Mutating a minibinder against a Trichonephila clavata Sm domain protein

The target, an Sm domain-containing protein from Trichonephila clavata: MSATVDNVPIVNPRPFLRSLVGKWVIMKLKWGLTLKGRLVISDQYVNIQLDLVEIYDGETLLSHTHTILIRCNSMVYIHELHDEECEKIVSNWQSRGEFHEIQQQG

The starting binder, a 90-residue miniprotein: SSYVDMVLKAEKSGRKWIVESEFLEDVLEELKEDESISKKKLKRLYRALTRDEKNVKKLYKKAKGDFRKELEKQLRLIKEVKEYIKRRLQ

Folding the sequences together gives this model.
């Protein structure tokens, strides 16, 4: 609820999440990991799908996966990545030989 | 869309994917509440979860702390859902 933001982080409900669909995001999870990926779906039950996901512990890349399905209640915060980080993620996926469709979407 | 349908859509991509433990809990509850889910969907879901299990086991080998606990929960829930599907298909 936006009216109570003085004691709640800026992470807001469904309209904010929907504004991020199609964008590259960084998401912190309550079990301590950070995800960087492209937000594909945020539905009315706040189910989240990220694609082209890198999984981090701090600054250490632990693993990657093409898709992860998450409940929103596991999320601590989410925001859009700036261009330098997007370029790095794309480069990482290209070096794996598994990233070619995103450059065609525009 | 249902939790089952979201897992099946992810599986259809043919790519590597992971499903969080709380999402898996919702899949199990959906199966218990909706007896009308077709055998075709149940078989697809079983295969999808078998692939998910393989991916999770690889991550588990390098996981620590709370992430490792989450992956243990995912593995337990995957087995539970798969056993429920097997009983329902009999």
């Amino acid at each position: 609820m936006s009216a109570t933001v003085d004691n709640v982080p800026i992470v807001n409900p469904r309209p904010f999440l929907r504004s991020l669909v199609g964008k590259w995001v960084i998401m912190k999870l309550k079990w301590g990991l950070t995800l960087k990926g492209r937000l594909v779906i945020s539905d009315q039950y706040v189910n989240i799908q990220l694609d082209l996901v890198e999984i981090y512990d701090g600054e250490t890349l632990l693993s990657h996966t093409h898709t992860i399905l998450i409940r929103c209640n596991s999320m601590v915060y989410i925001h859009e990545l700036h261009d330098e980080e997007c370029e790095k993620i794309v480069s990482n996926w290209q070096s794996r030989g598994e990233f070619h469709e995103i450059q065609q979407q525009g | 869309s249902s939790y089952v349908d979201m897992v099946l859509k992810a599986e259809k991509s043919g790519r590597k994917w992971i499903v969080e433990s709380e999402f898996l809990e919702d899949v199990l509850e959906e199966l218990k509440e909706d007896e009308s889910i077709s055998k075709k969907k149940l078989k697809r879901l079983y295969r999808a979860l078998t692939r998910d299990e393989k991916n999770v086991k690889k991550l588990y080998k390098k996981a620590k702390g709370d992430f490792r606990k989450e992956l243990e929960k995912q593995l337990r829930l995957i087995k539970e859902v798969k056993e429920y599907i097997k009983r329902r298909l009999q």

The site centers on the target strand that includes T67 through R71. Binder residues 16 to 19 form a strand alongside it, pairing backbone to backbone. The binder's first two helices lie near target N47 and R71, while its third and fourth approach target L62, L33 and the loop residue W31.

All structures and effects described here are computed from models of the interface, and none is measured. Each round mutates the reference, meaning the best binder so far.

Round 1. E20Y is expected to reduce affinity sharply. E20, in the loop after the binder's strand, hydrogen bonds to the target's S74 and R71 backbone. Tyrosine keeps the packing on target W31 and I70 and the backbone pairing with L69, but loses both of those polar bonds. A bulky ring seems a poor substitute for a carboxylate here.

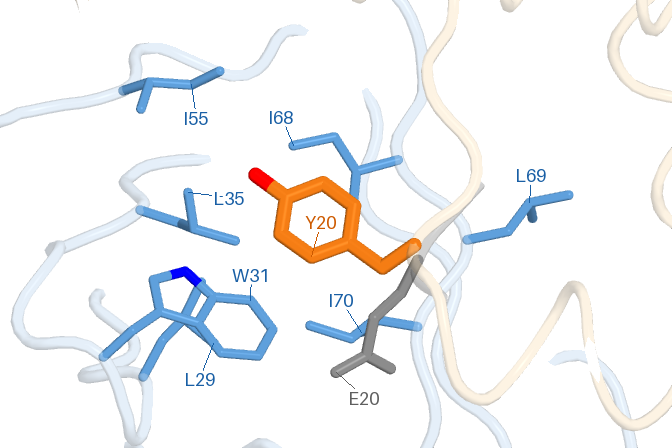
E20Y near target W31, L69 and I70, with the old side chain in gray, the new one in orange and target residues in blue. Each close-up shows one of several predicted models, with close polar atoms joined by dashes; the text counts only contacts that most of the models share.

Round 2. Y3K comes out ahead in the prediction and becomes the reference. In the first helix, tyrosine touches target N47 and R71, hydrogen bonding to the latter, whereas lysine touches only N47. Binder M6 gains contact with target I41, and binder F23 loses contact with R71. Removing the ring may let the helix settle better, though the contacts give no clear explanation.

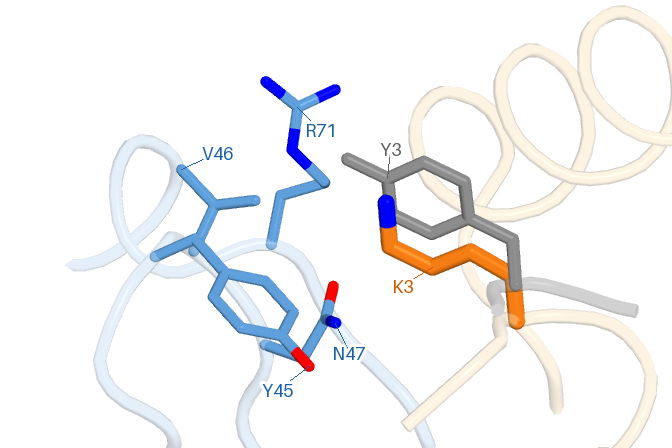
Y3K beside target V46, N47 and R71.

Round 3. M6K is predicted to be deleterious. Methionine reaches from the first helix to target I41, N47 and L69, and lysine retains only N47. The two lost partners are hydrophobic, so a charged tip probably fits this patch poorly.

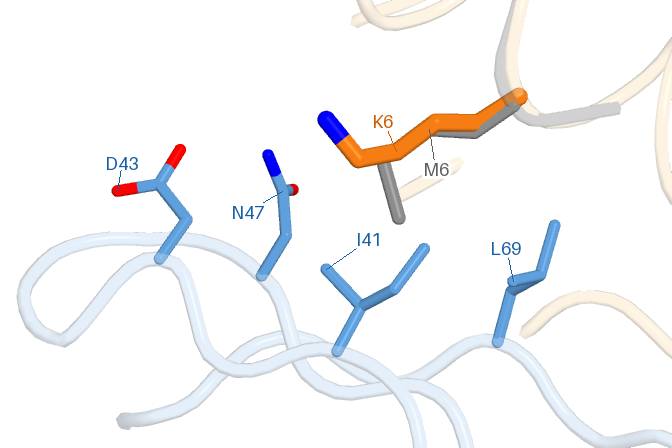
M6K with target I41, N47 and L69.

Round 4. With E22W, the binder is far less likely to bind, by the model. Both side chains rest against target R71 from the second helix, but the mutant loses the contacts of binder M6 with target I41 and binder F23 with target I70. The large indole may disturb nearby packing, and it removes a negative charge beside an arginine.

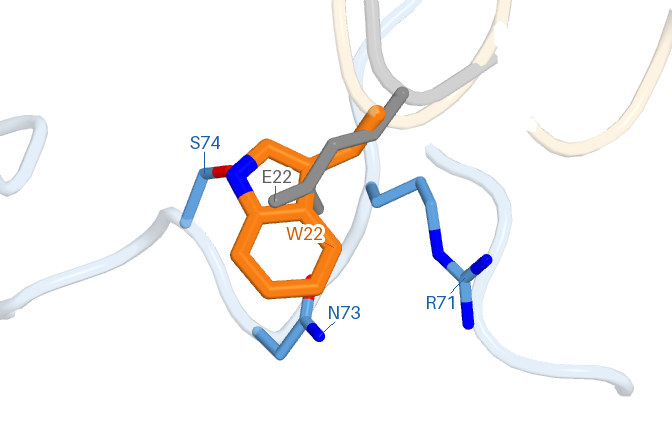
E22W next to target R71, N73 and S74.

Round 5. K3L+E70M is computed to be strongly unfavorable. Leucine only grazes target V46 and N47, where lysine sits against N47. In the fourth helix, methionine touches target W31 just as glutamate does. Binder M6 also loses target I41, and binder D66 loses W31. Both ends of the interface loosen, and the blame cannot be divided between the mutations.

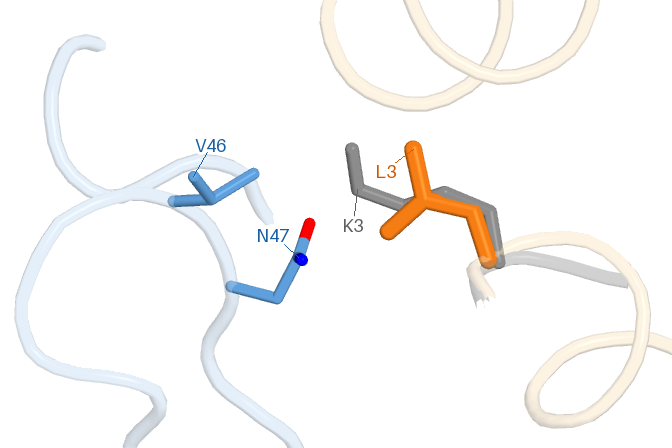
K3L near target V46 and N47.

Round 6. I18V comes out behind in the prediction. This strand position keeps its backbone hydrogen bonds to target T67 and L69 and its contact with I68, but no longer reaches T65. Valine is one carbon smaller than isoleucine, and the shorter reach plausibly accounts for the loss.

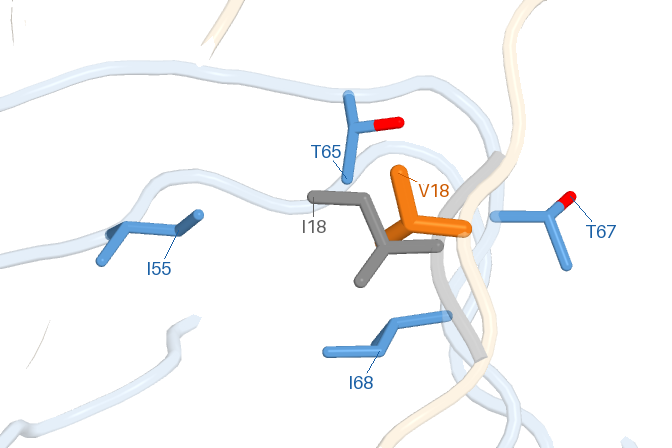
I18V facing target T65, T67 and I68.

Round 7. K16L is predicted to be neutral, and the reference stays. Lysine, at the start of the binder's strand, takes part in hydrogen bonds with target T65, H66 and T67. With leucine the binder shifts and these bonds disappear, while L16 and binder A10 both settle against target T67 and L69. New packing appears to offset the lost bonds and several contacts lost elsewhere.

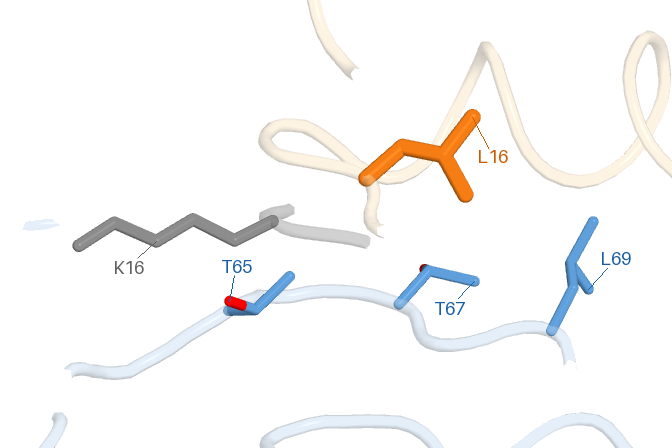
K16L with target T65, T67 and L69, the old binder laid onto the new pose.

Round 8. I18K+F23I leaves the expected affinity about the same, so neither mutation is kept. K18 preserves the strand pairing and the contact with target I68, and trades T65 for I55. In the second helix, I23 holds target L69 and I70 but loses N47. Lysine's long aliphatic stem may supply the reach that valine lacks, although the two mutations could be masking each other.

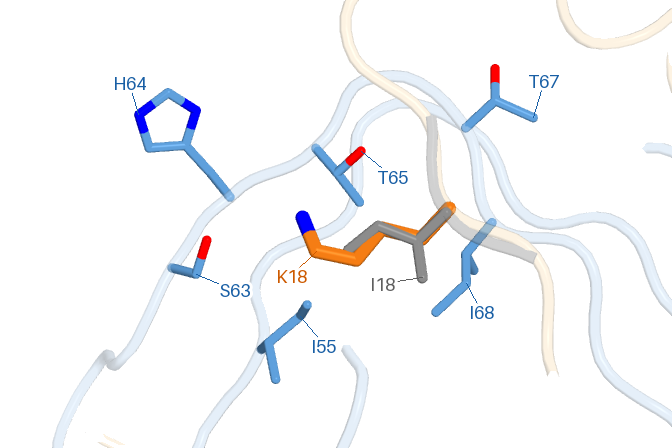
I18K among target I55, T65 and I68.

Round 9. W17I is expected to enhance affinity and is carried forward. Tryptophan lies against target T67, whereas isoleucine only brushes T65 and T67. In the first helix, however, binder V7 gains contact with target L69 and binder A10 with T67. The smaller residue may let that helix approach, and beta-branched side chains generally suit strands. The gain comes even though binder K3 now sits near the like-charged target R71.

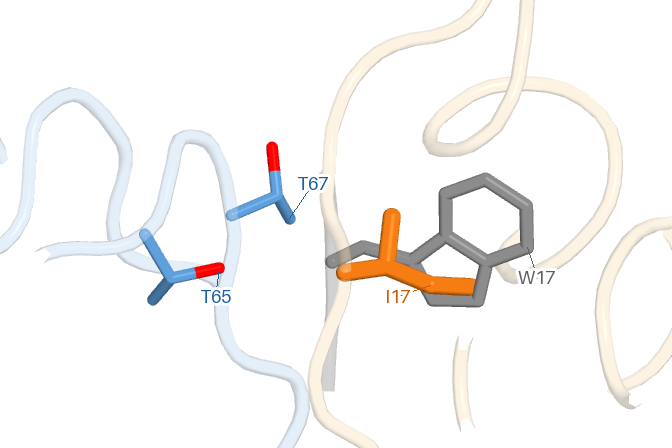
W17I opposite target T65 and T67.

Round 10. K41E+F67M is computed to be favorable, and both mutations join the reference. Binder position 41, in the third helix, has no consistent target contact with either residue. In the fourth helix, M67 keeps phenylalanine's packing on target W31, L33 and L62 and its backbone bond to W31. Binder I17 gains contacts with target T65 and T67, and binder L59 with L62, while binder K16 loses a bond to the target H64 backbone and binder D26 stops packing against R71. A flexible methionine might fit better, or the charge reversal might act indirectly, but neither is tested alone.

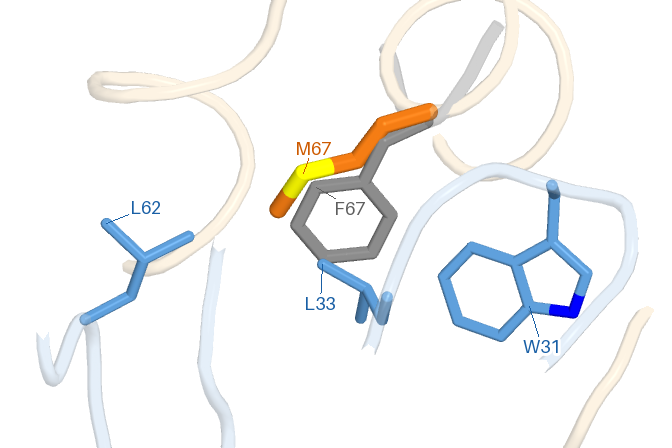
F67M against target W31, L33 and L62.

Round 11. V19F makes binding less likely, by the model. Either side chain touches target L69 from the binder's strand. With phenylalanine, binder K3 loses its hydrogen bond to target N47, and binder I17 loses its contacts with target T65 and T67. The rigid ring probably crowds its neighbors without finding a new partner.

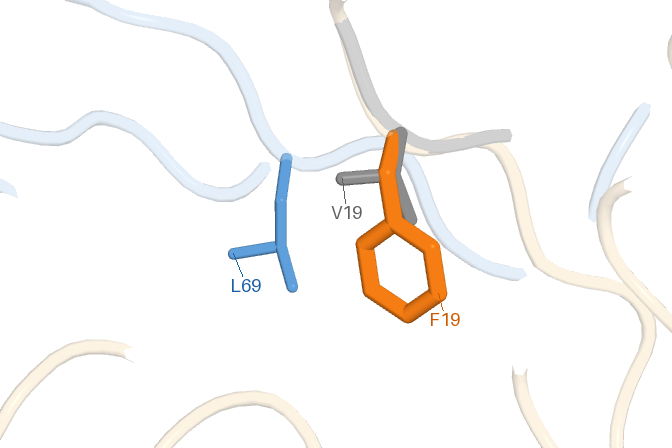
V19F beside target L69.

Round 12. K16V+I18L is predicted to be strongly deleterious. V16 gives up lysine's bonds to target H64, T65 and H66 and takes over the role of I18, pairing with T67 and L69 and touching I68. L18 moves along toward target W31 and L35, and binder E22 loses its bond to target N73. The strand appears to slip out of register, though this pair alone cannot show which mutation is responsible.

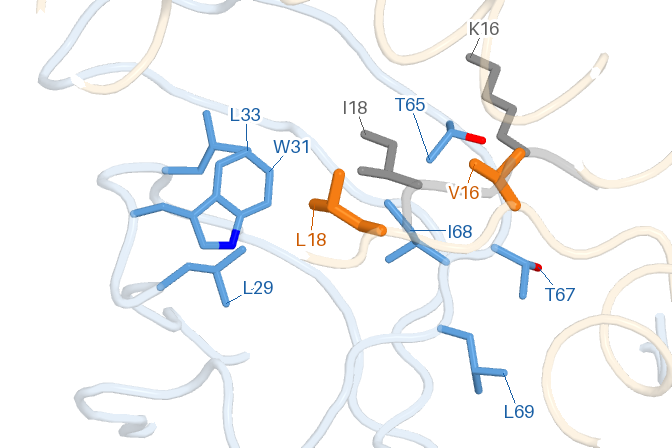
K16V+I18L with target W31, T67, I68 and L69, the old binder laid onto the new pose.

Round 13. E20R comes out far behind in the prediction. In the reference, this loop glutamate hydrogen bonds to the target's W31, S74 and R71 backbone. The arginine variant has no reliable modelled placement, so its contacts cannot be read. A likely cause is that a hydrogen bond acceptor gives way to a longer, positively charged donor.

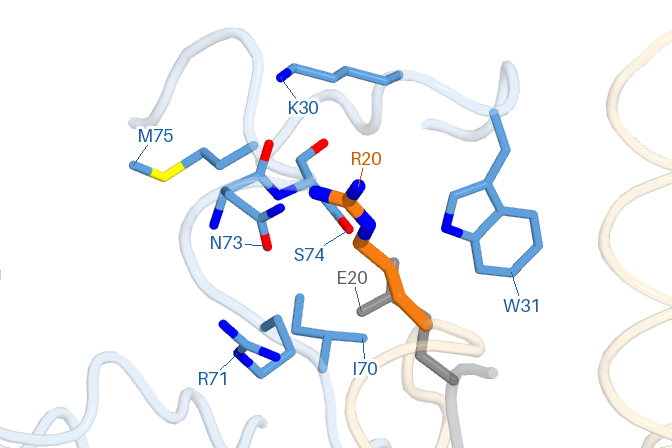
E20R near target W31, R71 and S74, the variant laid onto the earlier design's pose.

Round 14. D66L is computed to make no real difference and is not kept. Aspartate and leucine both lean on target W31 from the fourth helix. Since a more hydrophobic side chain adds no partner, this position seems fairly indifferent to the change in chemistry.

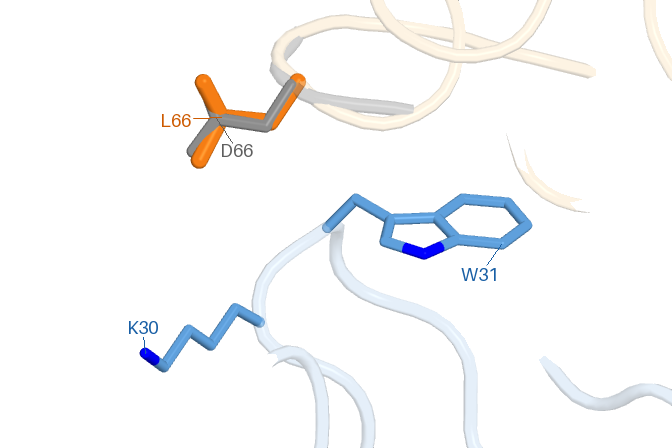
D66L next to target K30 and W31.

Round 15. V19M+M67F is predicted to be neutral, leaving the reference in place. M19 touches target L69 as valine does, and F67 keeps target W31 and L33 but loses L62 and the backbone bond to W31. A few contacts from binder K3, M6 and I17 also vanish, with no evident cost. Because phenylalanine returns together with another mutation, the source of the gain in round 10 remains unsettled.

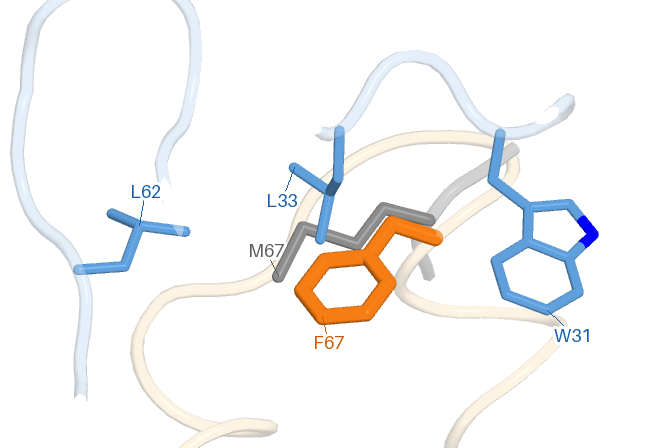
M67F with target W31, L33 and L62.

Round 16. E20K is expected to reduce affinity severely. As with arginine, the model cannot place the binder with confidence. Tyrosine, arginine and lysine all lack glutamate's carboxylate, which suggests that its hydrogen bonds to the target's W31, S74 and R71 backbone anchor the loop.

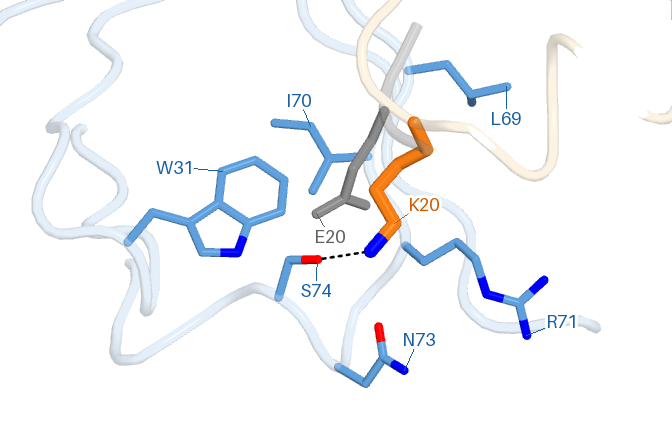
E20K near target W31, R71 and S74, among others.

Round 17. V7I comes out level in the prediction and is set aside. Both side chains only skim target L69 from the first helix, so the extra carbon apparently finds nothing more to pack against.

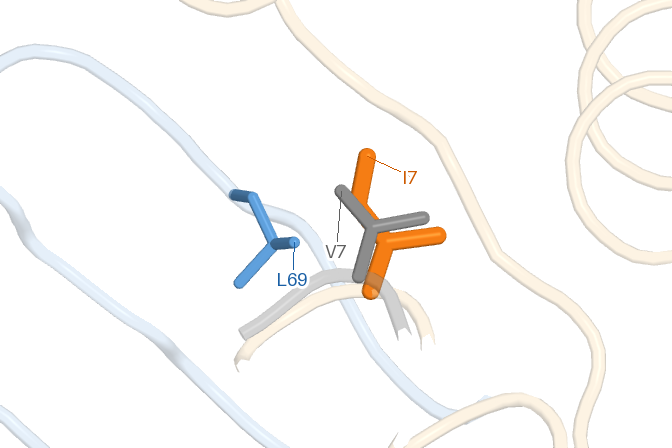
V7I close to target L69.

Round 18. K16V is computed to be highly unfavorable. Valine keeps only the backbone pairing with target T67, losing the bonds to H64, T65 and H66, and neighboring binder I17 loses its bond to T65. This mutation alone could therefore account for round 12. Leucine also gives up lysine's bonds in round 7, on an earlier reference, but gains side-chain packing on T67 and L69 that valine does not find here.

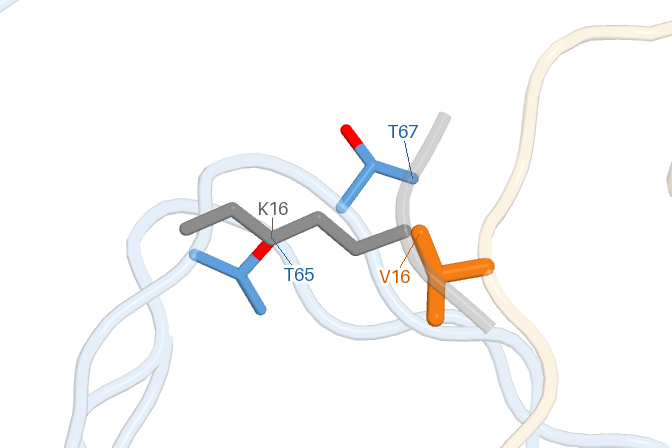
K16V with target T65 and T67, the old binder laid onto the new pose.

The best design overall is the reference from round 10, carrying Y3K+W17I+K41E+F67M. It comes out far ahead of the starting binder in the prediction, with a confidently modelled interface.

Its sequence: SSKVDMVLKAEKSGRKIIVESEFLEDVLEELKEDESISKKELKRLYRALTRDEKNVKKLYKKAKGDMRKELEKQLRLIKEVKEYIKRRLQ

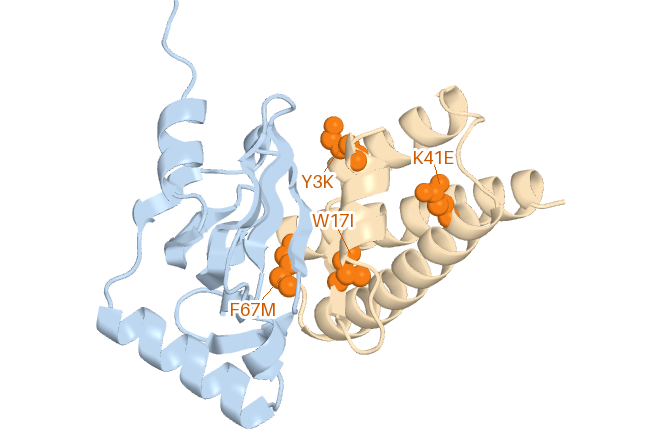
The final complex, with the target in pale blue, the binder in pale orange and the side chains that differ from the start as orange spheres.

For this target, the predictions favor a binder strand paired in register with target T65 through L69, followed by a glutamate at binder position 20 that bonds to the target's W31, S74 and R71 backbone. Along that strand, they favor lysine at 16, isoleucine over tryptophan at 17, a side chain with more reach than valine at 18, and valine over phenylalanine at 19.

Around the strand, the modelled interface uses binder M6 to cover target I41 and L69, binder F23 against L69 and I70, and a sizable hydrophobic residue at binder position 67 against W31, L33 and L62. Lysine is preferred to tyrosine at binder position 3, beside target N47. Acidic residues complete the polar edge, with binder E22 bonding to target N73 and binder D26 forming a salt bridge with R71.

The predictions most strongly disfavor tyrosine or a positive charge at binder position 20, tryptophan at 22, valine at 16 and the pairing of leucine at 3 with methionine at 70. Lysine at 6 is also disfavored, and the added hydrophobic bulk tried at 7 and 66 brings no expected gain.